# Fitting a nanobody to a Fis family regulator

This site asks a binder to satisfy two kinds of chemistry at once. Its largely helical surface mixes leucines and other greasy side chains with glutamates, serines and glutamines, so covering the hydrophobic patches risks burying polar groups without partners. The target is a Fis family transcriptional regulator from Cyanophyceae, possibly a single domain of it.

Target sequence: MSPSSQFEVKFTLAIHNLPEASKQEAEAKAKEAYVMTLLRQGSISTGKAASLLEISRLEILSLMGQYNISVFPEQTQEELAQEVAETLQVLETYNP

Starting nanobody: QVQLQESGGGLVQAGGSLRLSCAVSGINFFMALMYWYRQAPGKQRELVAIILINGIIYYADSAKGRFTISRDNTKNTVYLQMDNLKPEDTAVYYCNAERNKRHYWGQGTQVTVSS

Modelled complex:
């Protein structure tokens, strides 16, 4: 997707003295809901949704369950197999 | 700091049972995908089981029917119940948490199954 196809999602809320931590948490959840709504509509793929949220393919399949978006068994098994292959690389706590 | 600490390993006779625990801190446990792996001497680390945030569970063929993965989000803990243990289950068992594409490993707990 080229830079000319990007868009910004922005809204202004008249809320006084909102703690920064609350604002950051709310913003993260808003982005998640927006992306998952596009996924539910079929406007983007599961792979695109994972990319936009900066999470793994398995994480997006898990998240789809929370949003009651259908996950086919074939997709789940394929994404799981890929995640396993990716997780076998580093033993940080094992090799100090 | 993300920390994973396994416990519950030990020496057990074939046919016995053990319950492993992995306590997790420093991440949002509710949103983490949890894994159990094991590594026997001289072998590659292999997947044992996975539990997703929505409760979907997968087992490796070697674990099906004998091992049960579960999670308790109120205690930030994942478990591996191992029944009908065999000498070939002897390994160091590791838990792993995945969050935002990152993987965090515990130091492992030794399970030894004598014949």
């Amino acid at each position: 997707m080229s830079p000319s196809s990007q868009f910004e999602v922005k809204f202004t809320l008249a809320i006084h003295n909102l703690p920064e931590a609350s604002k950051q948490e709310a913003e993260a959840k808003a982005k998640e809901a927006y992306v998952m709504t596009l996924l539910r509509q079929g406007s983007i793929s599961t792979g695109k949704a994972a990319s936009l949220l900066e999470i793994s393919r398995l994480e997006i399949l898990s998240l789809m369950g929370q949003y009651n978006i259908s996950v086919f068994p074939e997709q789940t098994q394929e994404e799981l197999a890929q995640e396993v292959a990716e997780t076998l690389q580093v033993l940080e706590t094992y090799n100090p | 700091q993300v920390q994973l600490q396994e416990s519950g390993g030990g020496l057990v006779q074939a046919g016995g049972s053990l319950r492993l625990s992995c306590a997790v801190s420093g991440i949002n446990f509710f949103m983490a995908l949890m894994y159990w792996y094991r590594q026997a001497p001289g072998k590659q680390r292999e997947l044992v089981a996975i539990i997703l945030i929505n409760g979907i569970i997968y087992y490796a063929d070697s674990a099906k029917g004998r091992f049960t993965i579960s999670r308790d989000n109120t205690k930030n803990t994942v478990y591996l119940q191992m029944d009908n243990l065999k000498p070939e289950d002897t390994a160091v068992y590791y838990c792993n948490a995945e969050r935002n594409k990152r993987h965090y490993w515990g130091q492992g707990t030794q399970v030894t199954v004598s014949s």

Nothing here is measured experimentally; all structures and binding effects are computational predictions. Residues are numbered sequentially along each chain, without an antibody scheme. Every change is made in the binder, and each design is compared with the reference, the best design so far, beginning with the starting nanobody.

## Design 1

The changes are methionine 31 to alanine, isoleucine 53 to arginine, tyrosine 58 to leucine and arginine 99 to serine. Met31 grazes the target's Leu63 and Gln66, Ile53 contacts its Ser62 and Gln66, Tyr58 rests on its Leu80, and Arg99 brushes its Glu59. The combination is predicted to diminish binding sharply. No reliable pose emerges, so the cause is unclear.

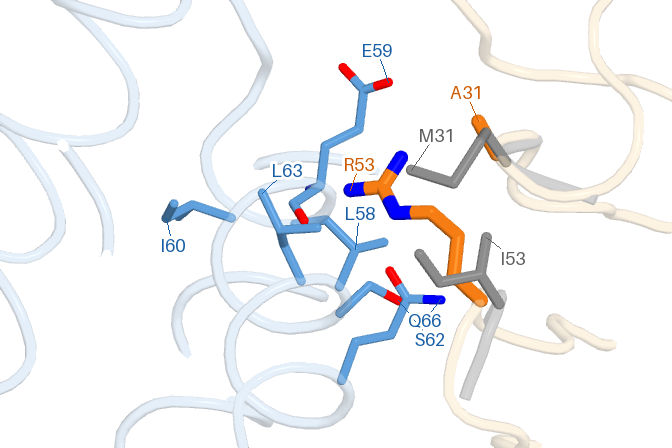
Isoleucine 53 to arginine and methionine 31 to alanine near the target's Ser62, Leu63 and Gln66, with old side chains gray, new ones orange and target residues blue. These views use one predicted model apiece and draw its polar contacts as dashes; the discussion ignores those that don't recur across predictions.

## Design 2

This design takes methionine 31 to arginine, glutamate 98 to leucine and asparagine 100 to phenylalanine. Met31 is only lightly engaged. Glu98 hydrogen-bonds to the target's Ser56 despite lying near its acidic Glu59 and Glu83, and the backbone of Asn100 bonds to that same Glu59. Binding is predicted to be severely impaired, and the complex cannot be modelled confidently. Losing the Ser56 bond is one possible cause.

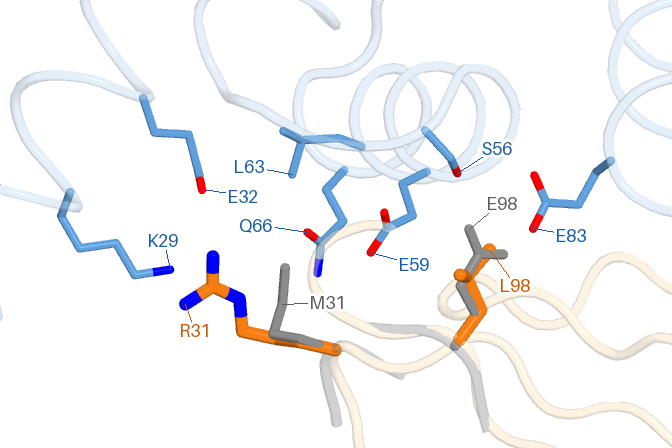
Methionine 31 to arginine and glutamate 98 to leucine, with the target's Glu32, Ser56 and Glu59.

## Design 3

Next come tyrosine 35 to isoleucine, isoleucine 50 to tryptophan and tyrosine 58 to serine. Tyr35 hydrogen-bonds to the target's Glu83, while Ile50 and Tyr58 share its Leu80. These changes are predicted to impair binding. The pose is uncertain, but isoleucine cannot replace the tyrosine hydroxyl, and the cover over Leu80 may fit less well.

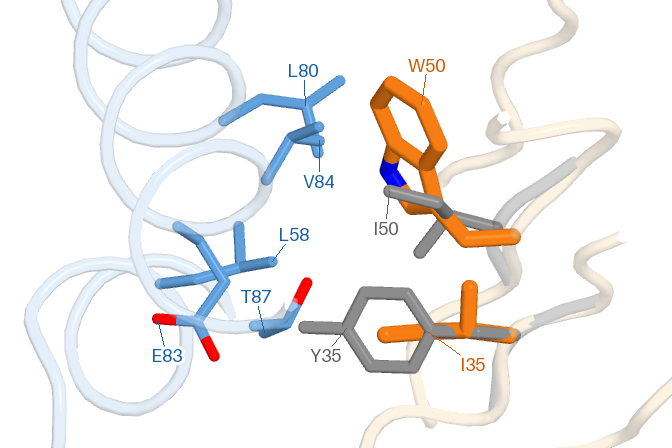
Isoleucine 50 to tryptophan and tyrosine 35 to isoleucine beside the target's Leu80 and Glu83.

## Design 4

Here the changes are phenylalanine 30 to leucine, methionine 31 to leucine, leucine 33 to threonine and glutamate 98 to arginine. The first two residues skim the target's Gln66, Leu33 lies against its Leu58 and Glu59, and Glu98 bonds to its Ser56. The set is predicted to diminish binding and yields no dependable pose. Arginine looks attractive near target glutamates, yet any benefit is invisible in this company.

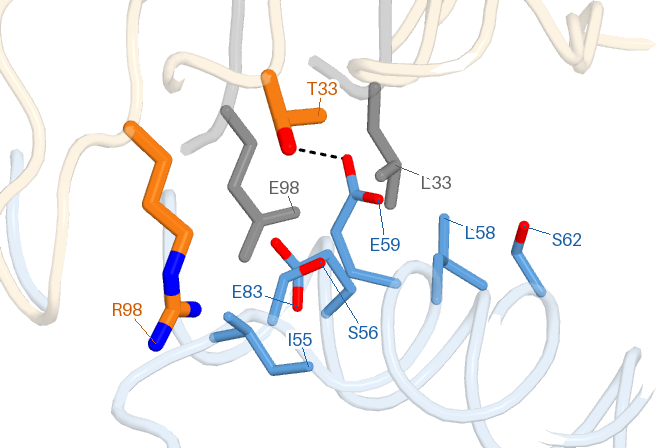
Glutamate 98 to arginine and leucine 33 to threonine near the target's Ser56, Leu58 and Glu59.

## Design 5

This design combines methionine 31 to arginine, isoleucine 53 to alanine, asparagine 54 to tyrosine and asparagine 100 to phenylalanine. Met31 grazes the target's Leu63 and Gln66, Ile53 and Asn54 both bond to its Ser62, and Asn100 bonds to its Glu59. The changes are predicted to boost binding, making this the reference.

Arg31 forms a salt bridge with the target's Glu32 and a hydrogen bond to its Gln66. Tyr54 settles against the target's Gly65 and Gln66, and Phe100 covers its Ile55. Ala53 and Phe100 keep their backbone bonds, which need no particular side chain. Charge pairing and added hydrophobic cover probably help, though the credit cannot be divided.

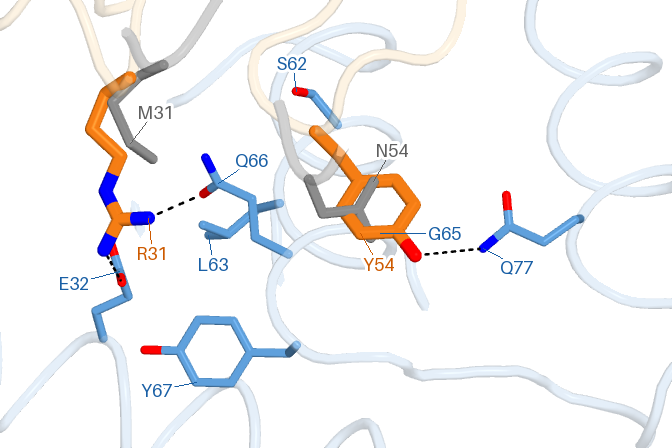
Asparagine 54 to tyrosine and methionine 31 to arginine, with the target's Glu32, Gly65 and Gln66.

## Design 6

The only change is glutamate 98 to leucine. Glu98 bonds to the target's Ser56 while pressing against its like-charged Glu59. The swap is predicted to impair binding severely, leaving no trustworthy pose. The hydrogen bond apparently matters more than relief from repulsion. Since design 5 accommodates Arg31 and Phe100, this change also becomes the likely culprit in design 2.

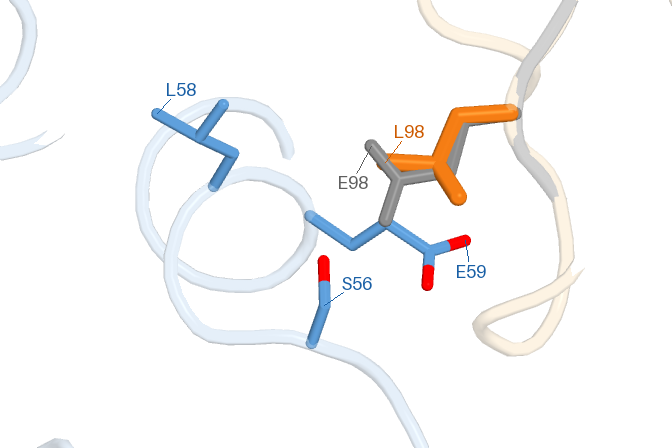
Glutamate 98 to leucine beside the target's Ser56, Leu58 and Glu59.

## Design 7

Alanine 53 to isoleucine and tyrosine 54 to asparagine accompany isoleucine 56 to asparagine and glutamate 98 to tyrosine. Ala53 bonds to the target's Ser62, Tyr54 touches its Gly65 and Gln66, and Glu98 bonds to its Ser56; the binder's Ile56 has no steady partner. Together they are predicted to diminish binding greatly. No convincing pose forms, and design 6 casts suspicion on the loss of Glu98.

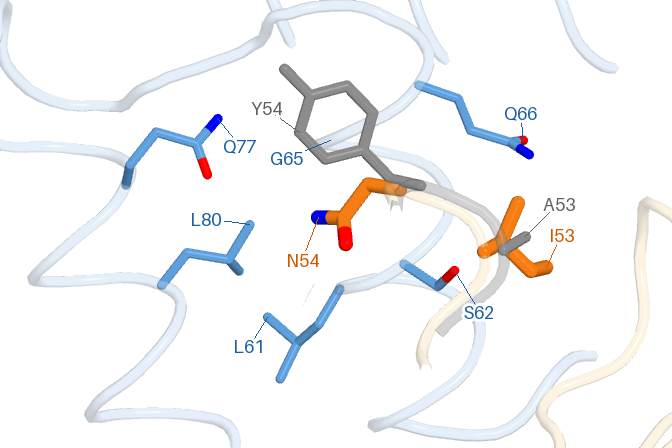
Tyrosine 54 to asparagine and alanine 53 to isoleucine near the target's Ser62, Gly65 and Gln66.

## Design 8

The changes are leucine 52 to methionine, isoleucine 56 to glutamine, lysine 101 to histidine and histidine 103 to isoleucine. Leu52 meets the target's Ser62, and Lys101 lies along its Glu54, Ile55 and Ser56. Binder residues 56 and 103 lack stable contacts here. Binding is predicted to be greatly diminished, with no clear pose. Histidine may lack the reach and charge that suit lysine to this acidic neighborhood.

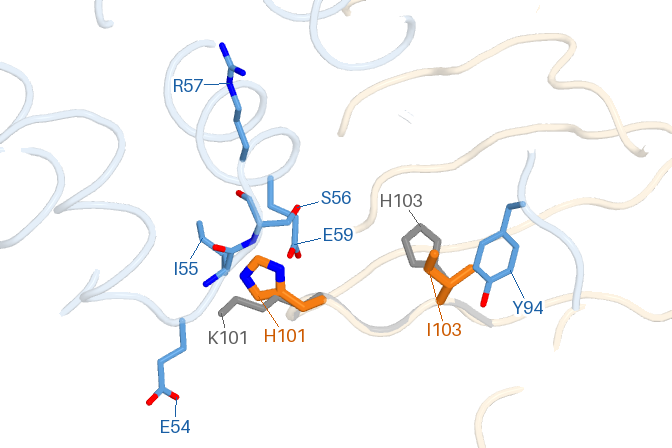
Lysine 101 to histidine and histidine 103 to isoleucine, with the target's Glu54, Ile55, Ser56 and Glu59.

## Design 9

This design brings leucine 52 to phenylalanine, tyrosine 54 to lysine, tyrosine 58 to phenylalanine and phenylalanine 100 to histidine. Leu52 touches the target's Ser62, Tyr54 its Gly65 and Gln66, and Phe100 its Ile55, while Tyr58 is currently unengaged. The result is predicted to impair binding heavily. Without a credible pose, crowding at binder position 52 and poorer hydrophobic cover at 100 remain conjectures.

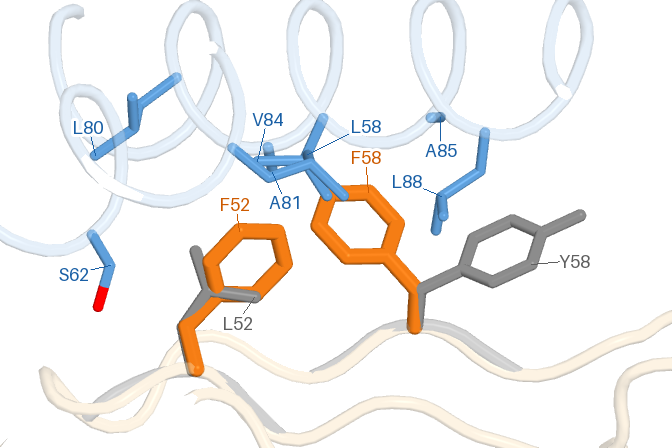
Leucine 52 to phenylalanine and tyrosine 58 to phenylalanine near the target's Leu58, Ser62 and Val84.

## Design 10

Now the changes are phenylalanine 30 to serine, tyrosine 54 to asparagine and isoleucine 56 to phenylalanine. Phe30 brushes the target's Gln66, Tyr54 rests on its Gly65 and Gln66, and Ile56 has no lasting contact. This trio is predicted to improve binding and becomes the reference.

The pose shifts. Ser30 bonds through its backbone to the target's Gln66, and Asn54 bonds to its Ser62 while touching Gly65 there. Phe56 still finds no steady partner. Smaller residues may let the loops seat better, and Tyr54 is evidently dispensable.

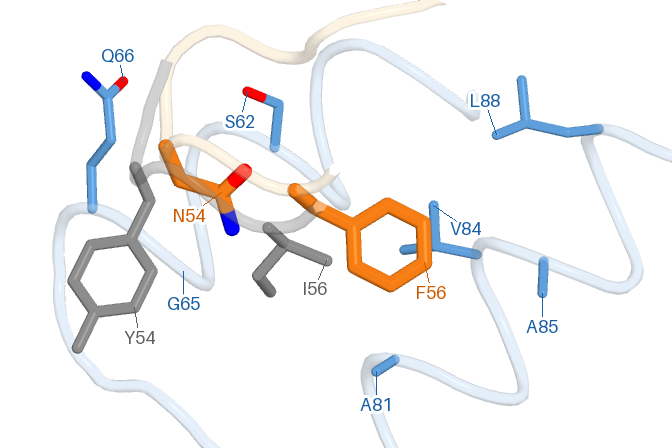
Tyrosine 54 to asparagine and isoleucine 56 to phenylalanine, with the target's Ser62, Gly65 and Val84.

## Design 11

A single change, tyrosine 58 to aspartate, alters a residue with no steady target contact in the reference. It is predicted to diminish binding sharply, and no reliable pose remains. Direct contacts do not explain this. The ring may support the binder's own structure, or the new charge may be unwelcome near an acidic, partly greasy helix.

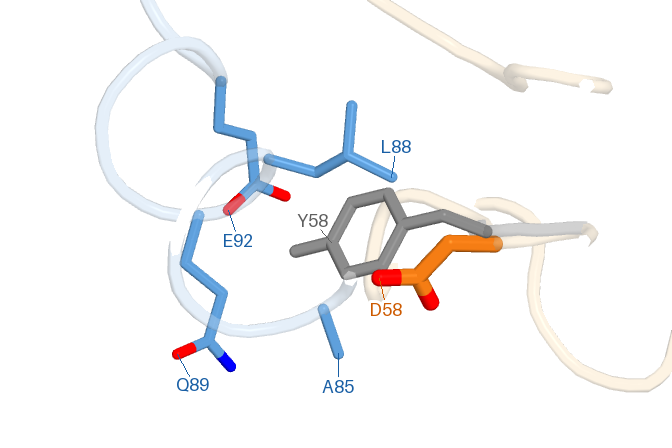
Tyrosine 58 to aspartate near the target's Ala85, Leu88 and Glu92.

## Design 12

The changes are arginine 31 to histidine, asparagine 54 to leucine and tyrosine 58 to serine. Arg31 engages the target's Glu32, Leu63 and Gln66, Asn54 bonds to its Ser62, and Tyr58 is unengaged. They are predicted to impair binding greatly.

His31 only skims the old partners, and the salt bridge is gone. Leu54 lies on the target's Gly65 and Gln66 without bonding to its Ser62, and Ser58 just reaches its Leu88. Lost polar contacts plausibly contribute, as may removal of the tyrosine ring.

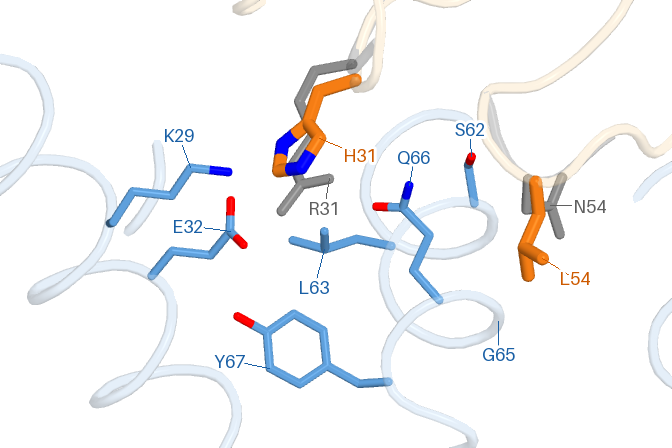
Asparagine 54 to leucine and arginine 31 to histidine, with the target's Glu32, Ser62 and Gln66.

## Design 13

This design changes asparagine 28 to aspartate, at a position with no steady target contact. The change is predicted to boost binding and is carried into the reference.

Asp28 forms a salt bridge with the target's Lys29. The pose shifts, bringing Arg31 against the target's Gln66 and the framework residues Arg45 and Leu47 against its Leu91 and Val84, respectively. Because aspartate and asparagine are nearly the same shape, the added charge is the likely cause.

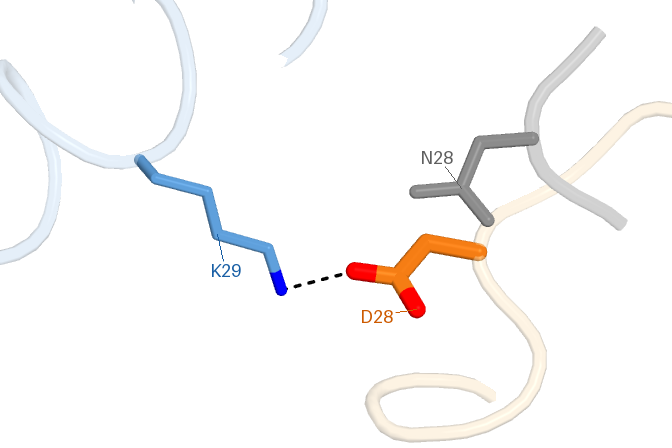
Asparagine 28 to aspartate beside the target's Lys29.

## Design 14

Here arginine 31 to glutamine joins alanine 53 to glutamate, asparagine 54 to threonine and lysine 101 to leucine. Arg31 pairs with the target's Glu32, Ala53 and Asn54 bond to its Ser62, and Lys101 follows its loop from Glu54 to Ser56. Binding is predicted to be strongly diminished, and the pose is unresolved. Removing two positive charges and adding a negative one probably suits this acidic surface poorly.

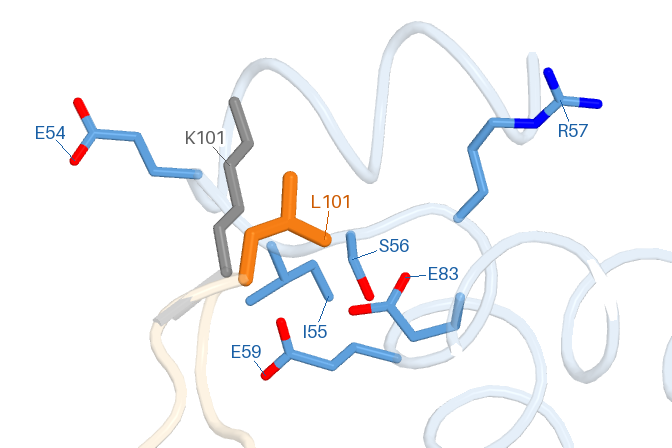
Lysine 101 to leucine near the target's Glu54, Ile55, Ser56 and Glu59.

## Design 15

The changes are aspartate 28 to arginine, phenylalanine 56 to serine, glutamate 98 to lysine and histidine 103 to serine. Asp28 pairs with the target's Lys29, Phe56 now touches its Thr76, Glu98 bonds to its Ser56, and His103 bonds to its Glu83 and Thr87. This set is predicted to impair binding drastically. No firm pose emerges, and either charge reversal could be responsible, given designs 6 and 13.

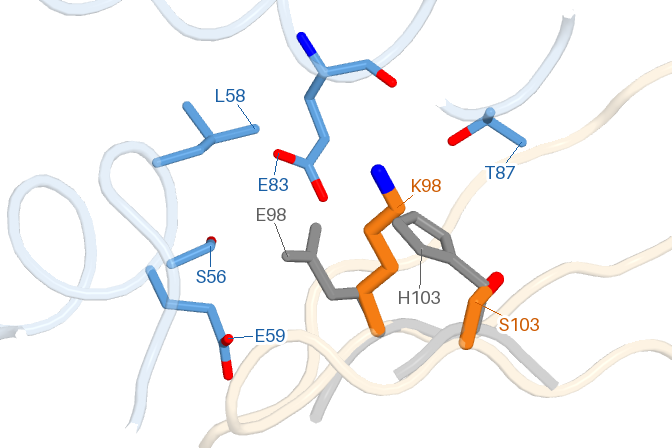
Glutamate 98 to lysine and histidine 103 to serine, with the target's Ser56, Glu83 and Thr87.

## Design 16

This design takes leucine 33 to isoleucine, tyrosine 58 to histidine, arginine 99 to histidine and phenylalanine 100 to tryptophan. Leu33 touches the target's Leu58 and Glu59, Tyr58 rests on its Leu80, Arg99 forms a salt bridge with its Glu59, and Phe100 covers its Ile55. The combination is predicted to diminish binding substantially.

Ile33, His58 and Trp100 keep the same partners, but His99 only grazes the target's Glu59. Elsewhere, Tyr35 gains a bond to the target's Glu83, while Asp28 loses its pairing with the target's Lys29. The two missing salt bridges may explain the decline.

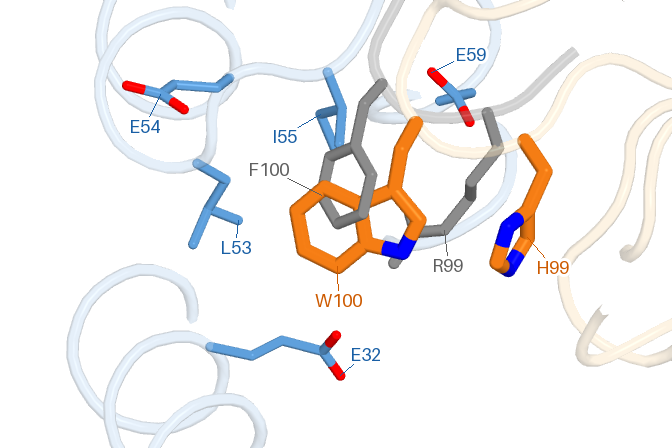
Phenylalanine 100 to tryptophan and arginine 99 to histidine near the target's Ile55 and Glu59.

## What this target wants

Design 13 is the best overall and is predicted to improve binding greatly over the start, with a confidently modelled interface. It carries Asp28, Ser30, Arg31, Ala53, Phe56 and Phe100.

Final nanobody: QVQLQESGGGLVQAGGSLRLSCAVSGIDFSRALMYWYRQAPGKQRELVAIILANGFIYYADSAKGRFTISRDNTKNTVYLQMDNLKPEDTAVYYCNAERFKRHYWGQGTQVTVSS

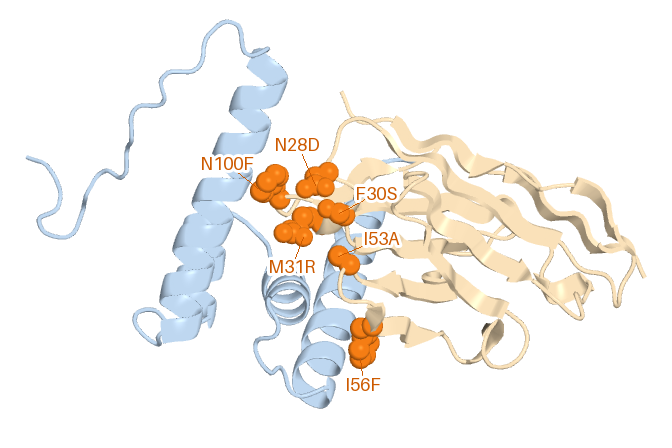
The whole final complex, with the target pale blue, the binder pale orange and side chains that differ from the start as orange spheres.

The predictions favor charges matched to local partners: binder Asp28 for the target's Lys29, Arg31 for its Glu32 and Arg99 for its Glu59, with Lys101 along its Glu54 loop. They also favor keeping Glu98 for its bond to the target's Ser56, despite the neighboring acids. Small binder residues at 30 and 53, along with Asn54, suit backbone bonding around the target's Ser62 and Gln66, while His103 offers a polar partner to its Glu83 and Thr87.

Hydrophobic cover completes the modelled interface. Binder Leu33 and Leu52 meet the target's Leu58, Phe100 its Ile55, and Ile50 and Tyr58 its Leu80. The framework's Tyr37, Arg45, Leu47 and Trp105 line the target helix from Val84 to Leu91.

The clearest things to avoid in the binder, each tested alone, are leucine at 98 and aspartate at 58. The predictions also discourage reversing the charge at 28 or giving up the long basic side chains at 31, 99 and 101, although that evidence comes from combined changes.